Researcher: This site on ThiamineS, from Thermodesulfobacteriota, mixes hydrophobic side chains with exposed backbone and a few basic residues. A binder has to cover the greasy parts without stranding the polar groups. Our nanobody and its target are both numbered sequentially along the chain.

The target is: MMTITIKLFAQFRIDRFKEEQRSFSAPLTSRQLLGELGIAVEELGVLMINGRHGDVDTLLNDGDSVGIFPLVGGG

The starting nanobody is: QVQLVESGGGLVQAGGSLRLSCAASGSISNMYFIGWYRQAPGKERELVAAIFIGLNLTYYADSVKGRFTISRDNAKNTVYLQMNSLKPEDTAVYYCAALLAATRRLYWGQGTQVTVSS

Folding the sequences together gives this model.
Amino acid sequence: MMTITIKLFAQFRIDRFKEEQRSFSAPLTSRQLLGELGIAVEELGVLMINGRHGDVDTLLNDGDSVGIFPLVGGG
Amino acid sequence: QVQLVESGGGLVQAGGSLRLSCAASGSISNMYFIGWYRQAPGKERELVAAIFIGLNLTYYADSVKGRFTISRDNAKNTVYLQMNSLKPEDTAVYYCAALLAATRRLYWGQGTQVTVSS
């Protein structure tokens, strides 16, 4: 069991949430998390993992805080 | 190519304040974001504060919320980081960084040392 905190910004919050904890039975990458959220990698501007600039292919750990920022503003 | 020049670093006692400046050679309005990273010895660089220009939002790391304030002066193509209530754990080299919207390239300044003594 792995639990992460997901923080969404700008238009990624629309029809989703601002911040939410989610638990997973297996390890996953940020790329897989984006897929769960319905966010295309092409929409991603910056990914922050525990306050650090992250790569979408890095494996997430239990307790991680993931901030997801869109490449462009709503429009 | 973008050039970023930081200034304002130094030695300060815990509880003190410093203001960092980052002068950009190009227009800030062409950037996806501009802001500040920091790197303590033996640690990875972390994003401290940033202005996401196209998203119309400002970001702060949890460790600095309420103590640091980022601002900009578009006429001077300059971004500022006001650091208040400084703690020894804020000791790091602070880097100005900017990501251009058109190229998605990340540019870095040379860094300015901030040392907070107890």
């Amino acid at each position: 069991m792995m639990t992460i905190t997901i923080k969404l910004f700008a238009q990624f919050r629309i029809d989703r949430f601002k911040e939410e904890q989610r638990s997973f039975s297996a390890p996953l990458t940020s790329r897989q998390l984006l897929g769960e959220l319905g966010i295309a990698v092409e929409e991603l501007g910056v990914l922050m993992i525990n306050g650090r600039h992250g790569d979408v292919d890095t494996l997430l750990n239990d307790g991680d805080s993931v901030g997801i920022f869109p490449l462009v503003g709503g429009g | 190519q973008v050039q970023l020049v930081e200034s304002g670093g130094g030695l300060v006692q815990a509880g003190g304040s410093l203001r960092l400046s980052c002068a950009a050679s190009g227009s800030i309005s062409n950037m996806y974001f501009i802001g500040w990273y920091r790197q303590a010895p033996g640690k990875e660089r972390e994003l401290v504060a940033a202005i996401f220009i196209g998203l119309n939002l400002t970001y702060y790391a949890d460790s600095v919320k309420g103590r640091f304030t980022i601002s900009r002066d578009n006429a001077k193509n300059t971004v500022y980081l006001q650091m208040n209530s400084l703690k020894p754990e804020d000791t790091a080299v602070y880097y100005c960084a900017a990501l251009l919207a058109a190229t998605r390239r990340l540019y870095w300044g040379q860094g300015t040392q901030v040392t907070v003594s107890s």

How do they meet?

Modeller: The structures, like the effect of each mutation, are inferred from a model's predictions rather than measured. The binder's Tyr32, Phe52, Leu55 and Tyr59 cover a patch formed by the target's Val46 and the stretch from Phe69 to Val72. From the framework, Leu47 lies against target Met48 and makes a backbone hydrogen bond with Gly51, while Asp62 forms a salt bridge with target Lys7.

Researcher: What happens with Phe33Met in CDR1 and Leu99Met in CDR3?

Modeller: Computed binding goes up, and this design becomes the template. Phe33 rests on target Val46, whereas Met33 only grazes His53. Met99 takes over Val46, where Leu99 has no steady contact. The binder's Tyr37 also gains target His53, and Arg104 gains a hydrogen bond to the target's Leu44 backbone. Flexible methionines may let the surfaces settle together, though neither can be credited alone.

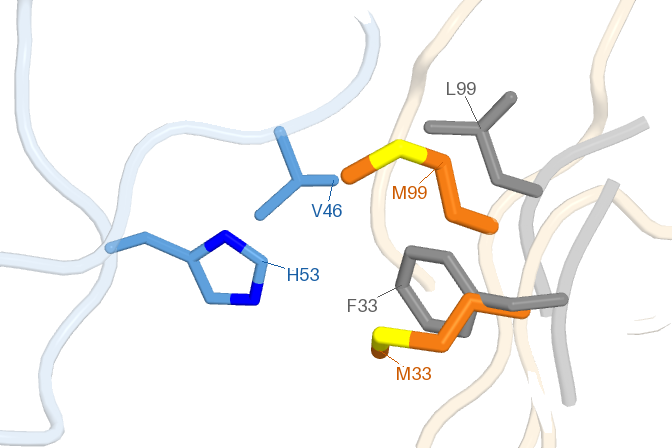
Phe33Met and Leu99Met near Val46 and His53, with old side chains gray, new ones orange and target residues blue. Each close-up shows one of several predicted models, with close polar atoms joined by dashes; the text goes by what most predictions agree on, which may be fewer bonds.

Researcher: And Leu55Ile in CDR2 with Arg104Trp in CDR3?

Modeller: The pair is predicted to be strongly deleterious, so the template stays. Leu55 sits on target Pro70 and Val72, and Arg104 lies along Leu71 while bonding to the Leu44 backbone. Tryptophan lacks arginine's flexible reach, and isoleucine branches closer to the main chain. The variant has no reliable pose, so these explanations are inferences from the template.

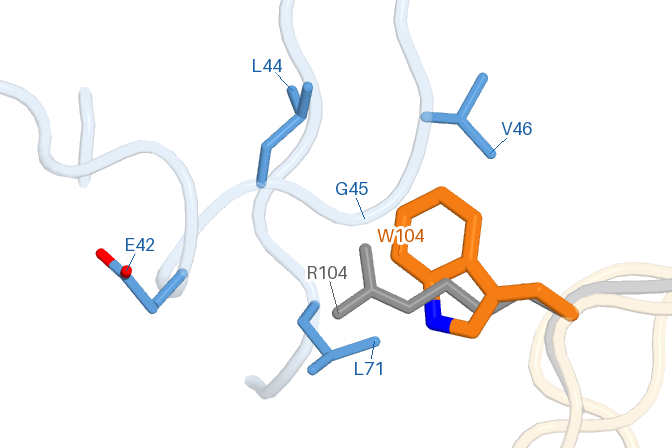
Arg104Trp, laid onto the template's pose, near target Leu44, Gly45 and Leu71.

Researcher: How about Tyr32Met with Arg104Ile?

Modeller: That comes out far behind in the prediction. Tyr32, in CDR1, covers target Gly45, Val46 and Leu71 and hydrogen-bonds to the backbone at Val46 and Pro70. Both replacements are hydrophobic, but neither side chain can donate a hydrogen bond, which may be why the complex becomes uncertain.

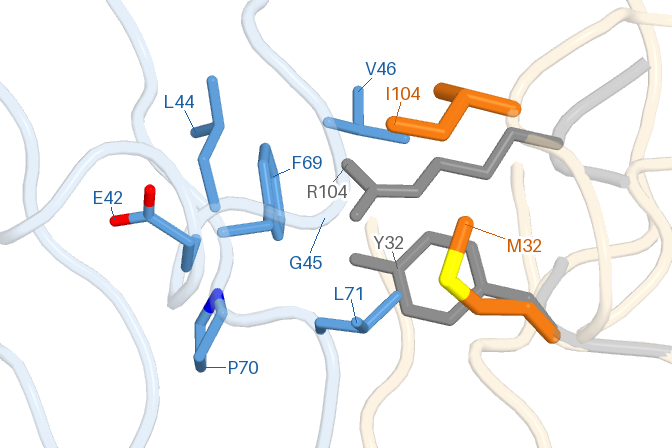
Tyr32Met and Arg104Ile, overlaid on the template's pose, beside target Leu44, Val46, Pro70 and Leu71.

Researcher: What do Leu57Glu in CDR2 and Ala101Lys in CDR3 do?

Modeller: This design is predicted to bind more tightly, and both mutations enter the template. Leu57 touches target Phe9 and Phe69. Glu57 gives up Phe69 but keeps Phe9, packs against Ala10, hydrogen-bonds to its backbone and forms a salt bridge with Arg13. A carboxylate seems well suited to this polar edge. Position 101 has no steady contact before or after, so Glu57 is the likelier contributor, though it isn't isolated. The gain comes despite binder Lys65 now sitting near the like-charged target Lys7.

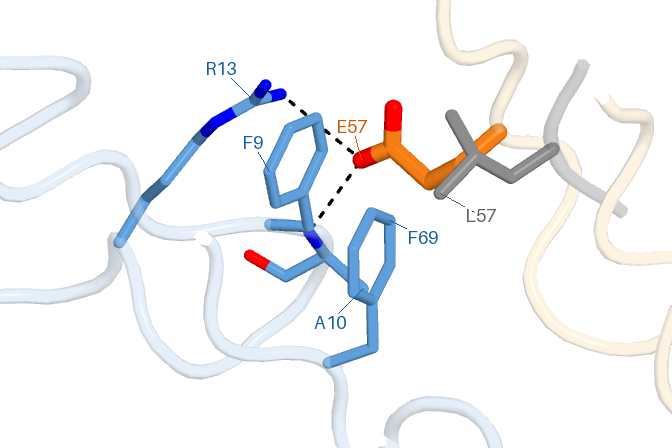
Leu57Glu among target Phe9, Ala10, Arg13 and Phe69.

Researcher: Where do Tyr32Thr, Thr58Val and Arg104Tyr lead?

Modeller: Computed binding drops sharply, and the template is unchanged. Thr58, in CDR2, only brushes target Phe9, so the other positions are likelier causes. Threonine at 32 is probably too short to reach the Pro70 backbone, and a tyrosine at 104 can hardly reproduce arginine's bonds, now to both Leu44 and Gly45.

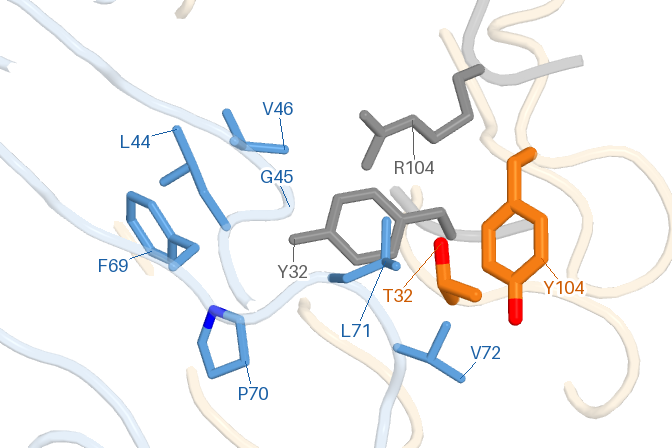
Tyr32Thr and Arg104Tyr near target Leu44, Gly45, Pro70 and Leu71.

Researcher: Take Leu55Phe with Leu106Val in CDR3.

Modeller: They are expected to hurt badly, leaving no dependable pose. Leu55 fits against target Phe69, Pro70 and Val72, while Leu106 rests on His53. A ring may crowd the first spot, and valine may fall short of the second. Staying hydrophobic is not sufficient here.

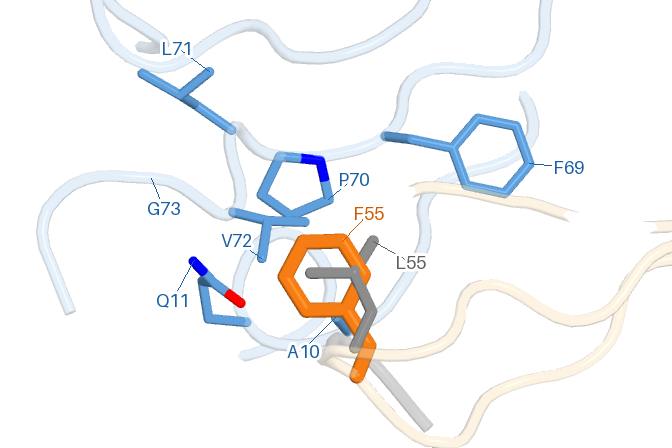
Leu55Phe beside target Phe69, Pro70 and Val72.

Researcher: What about Glu57Asp, Tyr59Lys and Leu106Phe?

Modeller: The prediction puts this design far behind. Aspartate keeps the charge but is one carbon shorter, perhaps too short to serve both target Ala10 and Arg13. Lysine replaces the CDR2 ring that lies on Phe69, and phenylalanine adds bulk by His53. Any of them could be responsible.

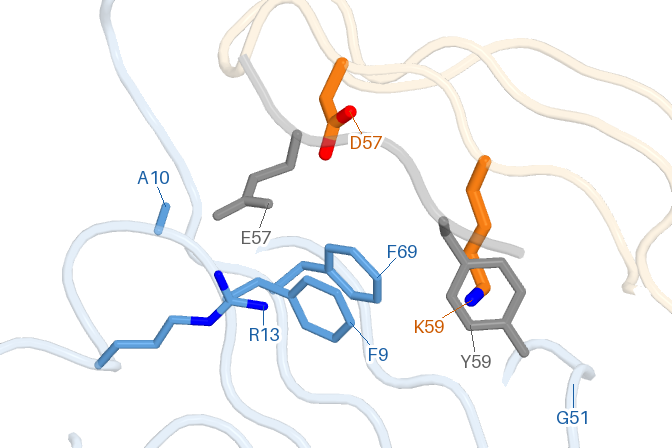
Glu57Asp and Tyr59Lys near target Phe9, Ala10, Arg13 and Phe69.

Researcher: And Tyr32Ser with Glu57Phe?

Modeller: Much weaker binding is predicted. Serine retains a hydroxyl but loses the ring spanning target Gly45, Val46 and Leu71. Phenylalanine could in principle pack with Phe9, but it cannot pair with Arg13 or accept the Ala10 backbone's hydrogen bond.

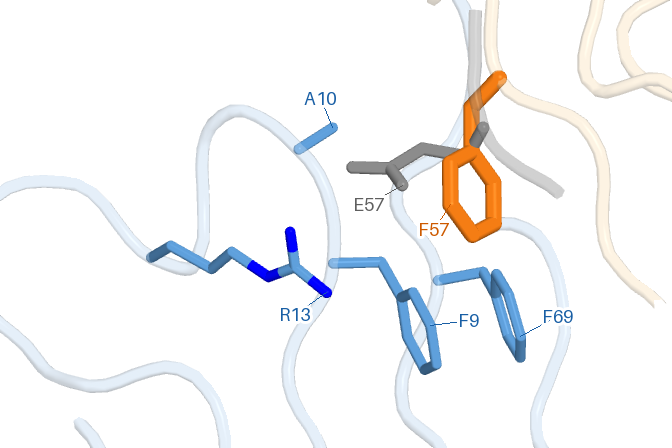
Glu57Phe with target Phe9, Ala10 and Arg13.

Researcher: How does Phe52Val in CDR2 fare with Leu106Tyr?

Modeller: Computed binding falls a long way. Phe52 bridges target Val46 and Phe69, and valine would probably leave a gap between them. Tyrosine also puts a larger, more polar group where Leu106 meets His53, so the cause is unresolved.

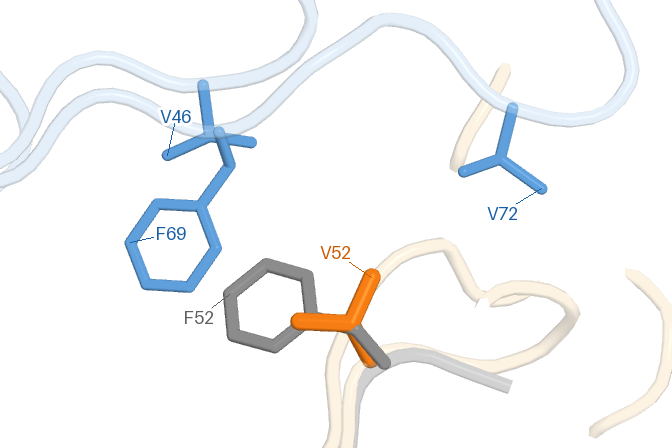
Phe52Val near target Val46, Phe69 and Val72.

Researcher: Suppose we take Met33Ala and Glu57Arg.

Modeller: That is predicted to be highly deleterious. Arginine would put a positive charge beside target Arg13, plausibly turning attraction into repulsion. Met33 has only a glancing contact with His53, although shrinking it could also disturb the binder's own packing.

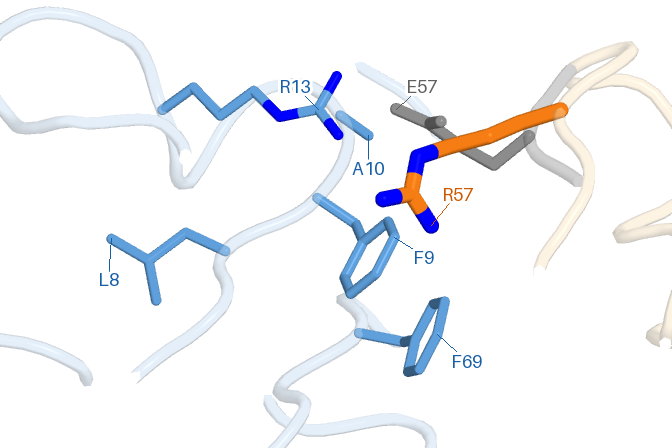
Glu57Arg, placed on the template's pose, near target Phe9, Ala10 and Arg13.

Researcher: What of Tyr32Trp with Met33Leu?

Modeller: This design is expected to bind far more weakly. Tryptophan is aromatic and can donate a hydrogen bond, but its size and geometry may not suit Tyr32's place between target Val46, Pro70 and Leu71. Leucine looks the milder change, since Met33 hardly meets His53.

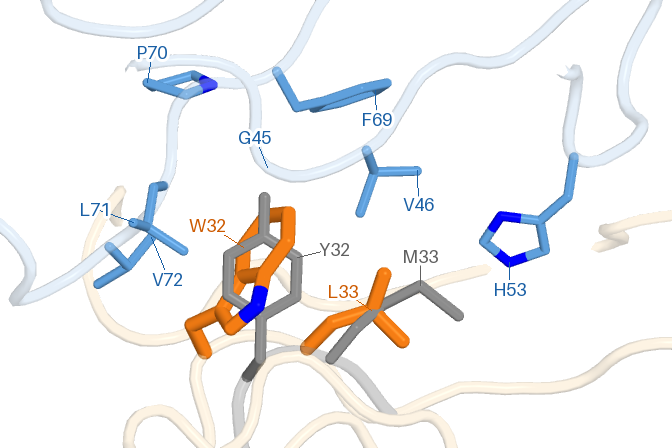
Tyr32Trp and Met33Leu by target Val46, His53, Pro70 and Leu71.

Researcher: Phe52Tyr, Tyr59Phe and Arg104Lys all stay within their chemical families. What is the result?

Modeller: Together they come out far behind in the prediction, with no trustworthy pose. Position 52 gains a hydroxyl beside the nonpolar target Val46 and Phe69, while position 59 loses one but keeps a ring for Phe69. Lysine preserves the charge at 104, but not the broad guanidinium that bonds to Leu44 and Gly45. Shape may matter as much as family.

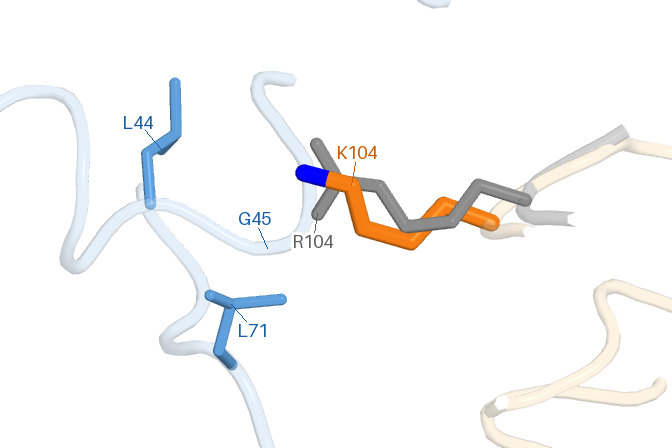
Arg104Lys beside target Leu44, Gly45 and Leu71.

Researcher: And Leu55Lys, Arg104Gln and Leu106Phe?

Modeller: They are expected to hurt severely. Lysine brings a charge to the hydrophobic spot at target Phe69, Pro70 and Val72. Glutamine can donate hydrogen bonds but may not reach Leu44 and Gly45, and phenylalanine again alters the fit against His53.

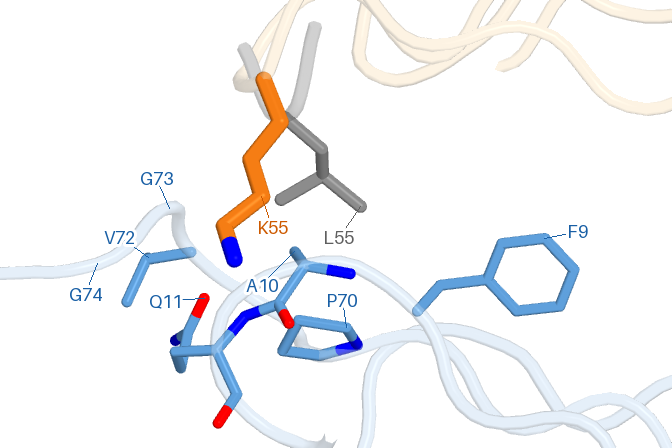
Leu55Lys, superimposed on the template's pose, near target Pro70 and Val72.

Researcher: What does the model make of Phe52Asp with Leu55Met?

Modeller: Computed binding goes down steeply. Aspartate removes the ring between target Val46 and Phe69 and offers a charge that neither can satisfy. Methionine is a gentler substitute against Pro70 and Val72, but this pairing cannot show whether it is tolerated.

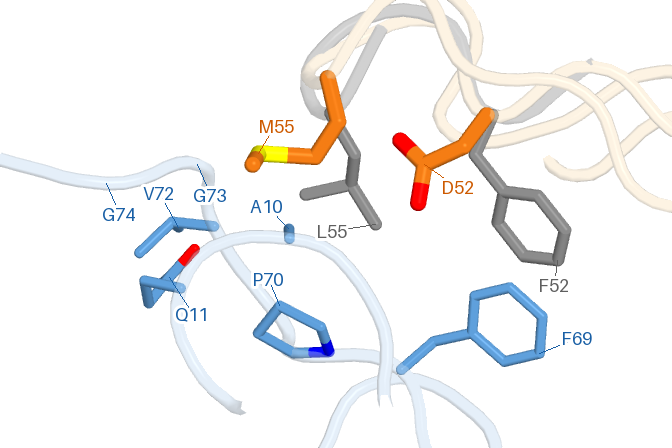
Phe52Asp and Leu55Met, laid onto the template's pose, near target Phe69, Pro70 and Val72.

Researcher: How about Tyr32Thr with Leu106Ile?

Modeller: The combination is predicted to be strongly deleterious. Isoleucine keeps leucine's size beside target His53, though it branches differently. Suspicion falls more on losing Tyr32's packing and its bond to Pro70, since every design replacing it has fallen behind, albeit always with other mutations.

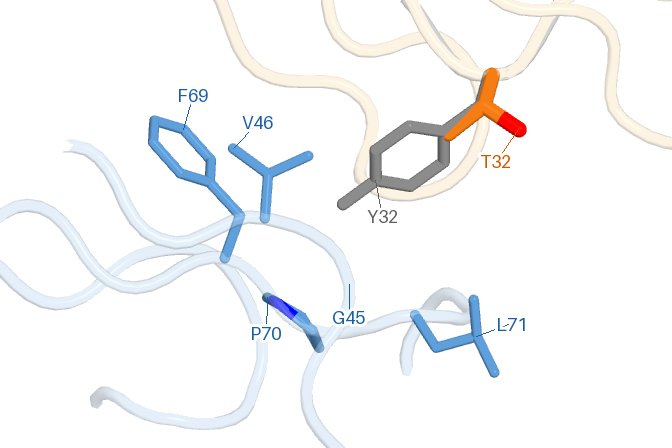
Tyr32Thr, set on the template's pose, near target Gly45, Val46, Pro70 and Leu71.

Researcher: And Phe52Trp with Arg104Trp?

Modeller: Binding is predicted to be much weaker, so the template stands. Tryptophan may overfill Phe52's place on target Val46 and Phe69. At 104 it might still cover Leu71, but is unlikely to keep both backbone bonds to Leu44 and Gly45.

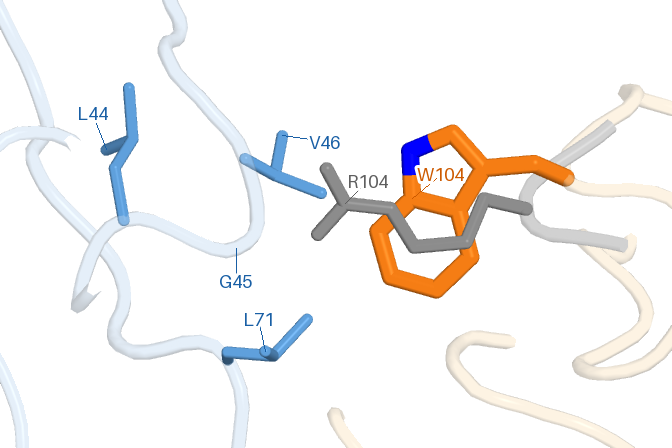
Arg104Trp near target Leu44, Gly45, Val46 and Leu71.

Researcher: What follows from Met31Ile in CDR1 and Ile53Pro in CDR2?

Modeller: They are predicted to be beneficial, and both join the template. Neither position touches the target steadily before or after, so contacts don't explain the gain. They adjoin the binder's Tyr32 and Phe52, and more constrained residues might steady those loops, but that is conjecture.

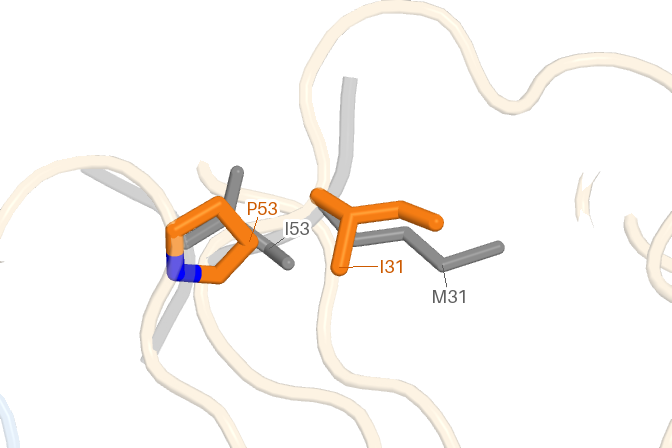
Met31Ile and Ile53Pro, with no target residue close enough to draw.

Researcher: And Ile28Thr in CDR1, with Met33Leu and Lys101Arg?

Modeller: This design comes out ahead in the prediction and becomes the template. Arg101 lies against target Leu71, where lysine has no steady contact, perhaps because its flat guanidinium covers a nonpolar surface better. Met33 packs against His53 in the preceding template, and Leu33 only skims it. Position 28 makes no steady contact either way. The credit can't be divided, but leucine is acceptable at 33 here, which points to Tyr32Trp in their earlier pairing.

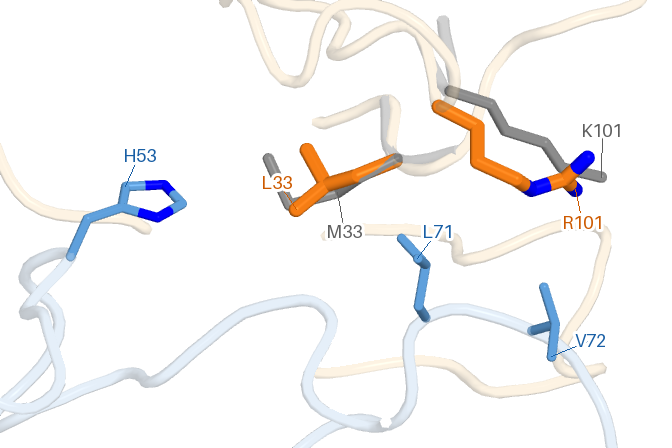
Lys101Arg and Met33Leu near target His53, Leu71 and Val72.

Researcher: Which design is best overall?

Modeller: That last one, which is predicted to bind far more tightly than the start, with a confidently modelled interface. It carries Ile28Thr, Met31Ile, Phe33Leu, Ile53Pro, Leu57Glu, Leu99Met and Ala101Arg.

Its sequence is: QVQLVESGGGLVQAGGSLRLSCAASGSTSNIYLIGWYRQAPGKERELVAAIFPGLNETYYADSVKGRFTISRDNAKNTVYLQMNSLKPEDTAVYYCAAMLRATRRLYWGQGTQVTVSS

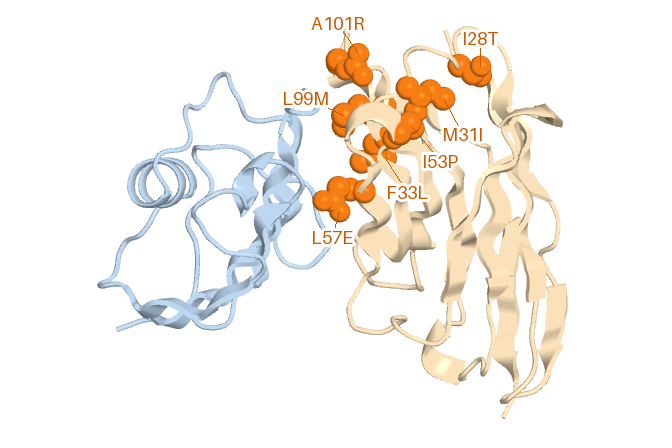
The final complex, with the target pale blue, the binder pale orange and side chains that differ from the start as orange spheres.

Researcher: So what does this target want from a binder?

Modeller: The predictions favor a closely fitted hydrophobic center: Phe52 across target Val46 and Phe69, Leu55 on Phe69, Pro70 and Val72, Tyr59 on Phe69, and Met99 on Val46. Tyr32 and Arg104 combine packing with hydrogen bonds to exposed target backbone, and Arg101 adds cover on Leu71.

At the rim they favor complementary charge, with the binder's Glu57 meeting target Arg13, Asp62 meeting Lys7, and Glu44 meeting Arg52. The framework also contributes Leu47 against target Met48 and Gly51, and Tyr37 hydrogen-bonded to His53.

They argue against shrinking, enlarging or charging the central residues, replacing Arg104, or giving position 57 a positive charge. Even similar substitutes are suspect, including those for Leu106, although mutations always come in groups and no single one is shown to be at fault. The computed gains come from refining the edges and neighboring loop positions while leaving Tyr32, Phe52, Leu55 and Arg104 in place.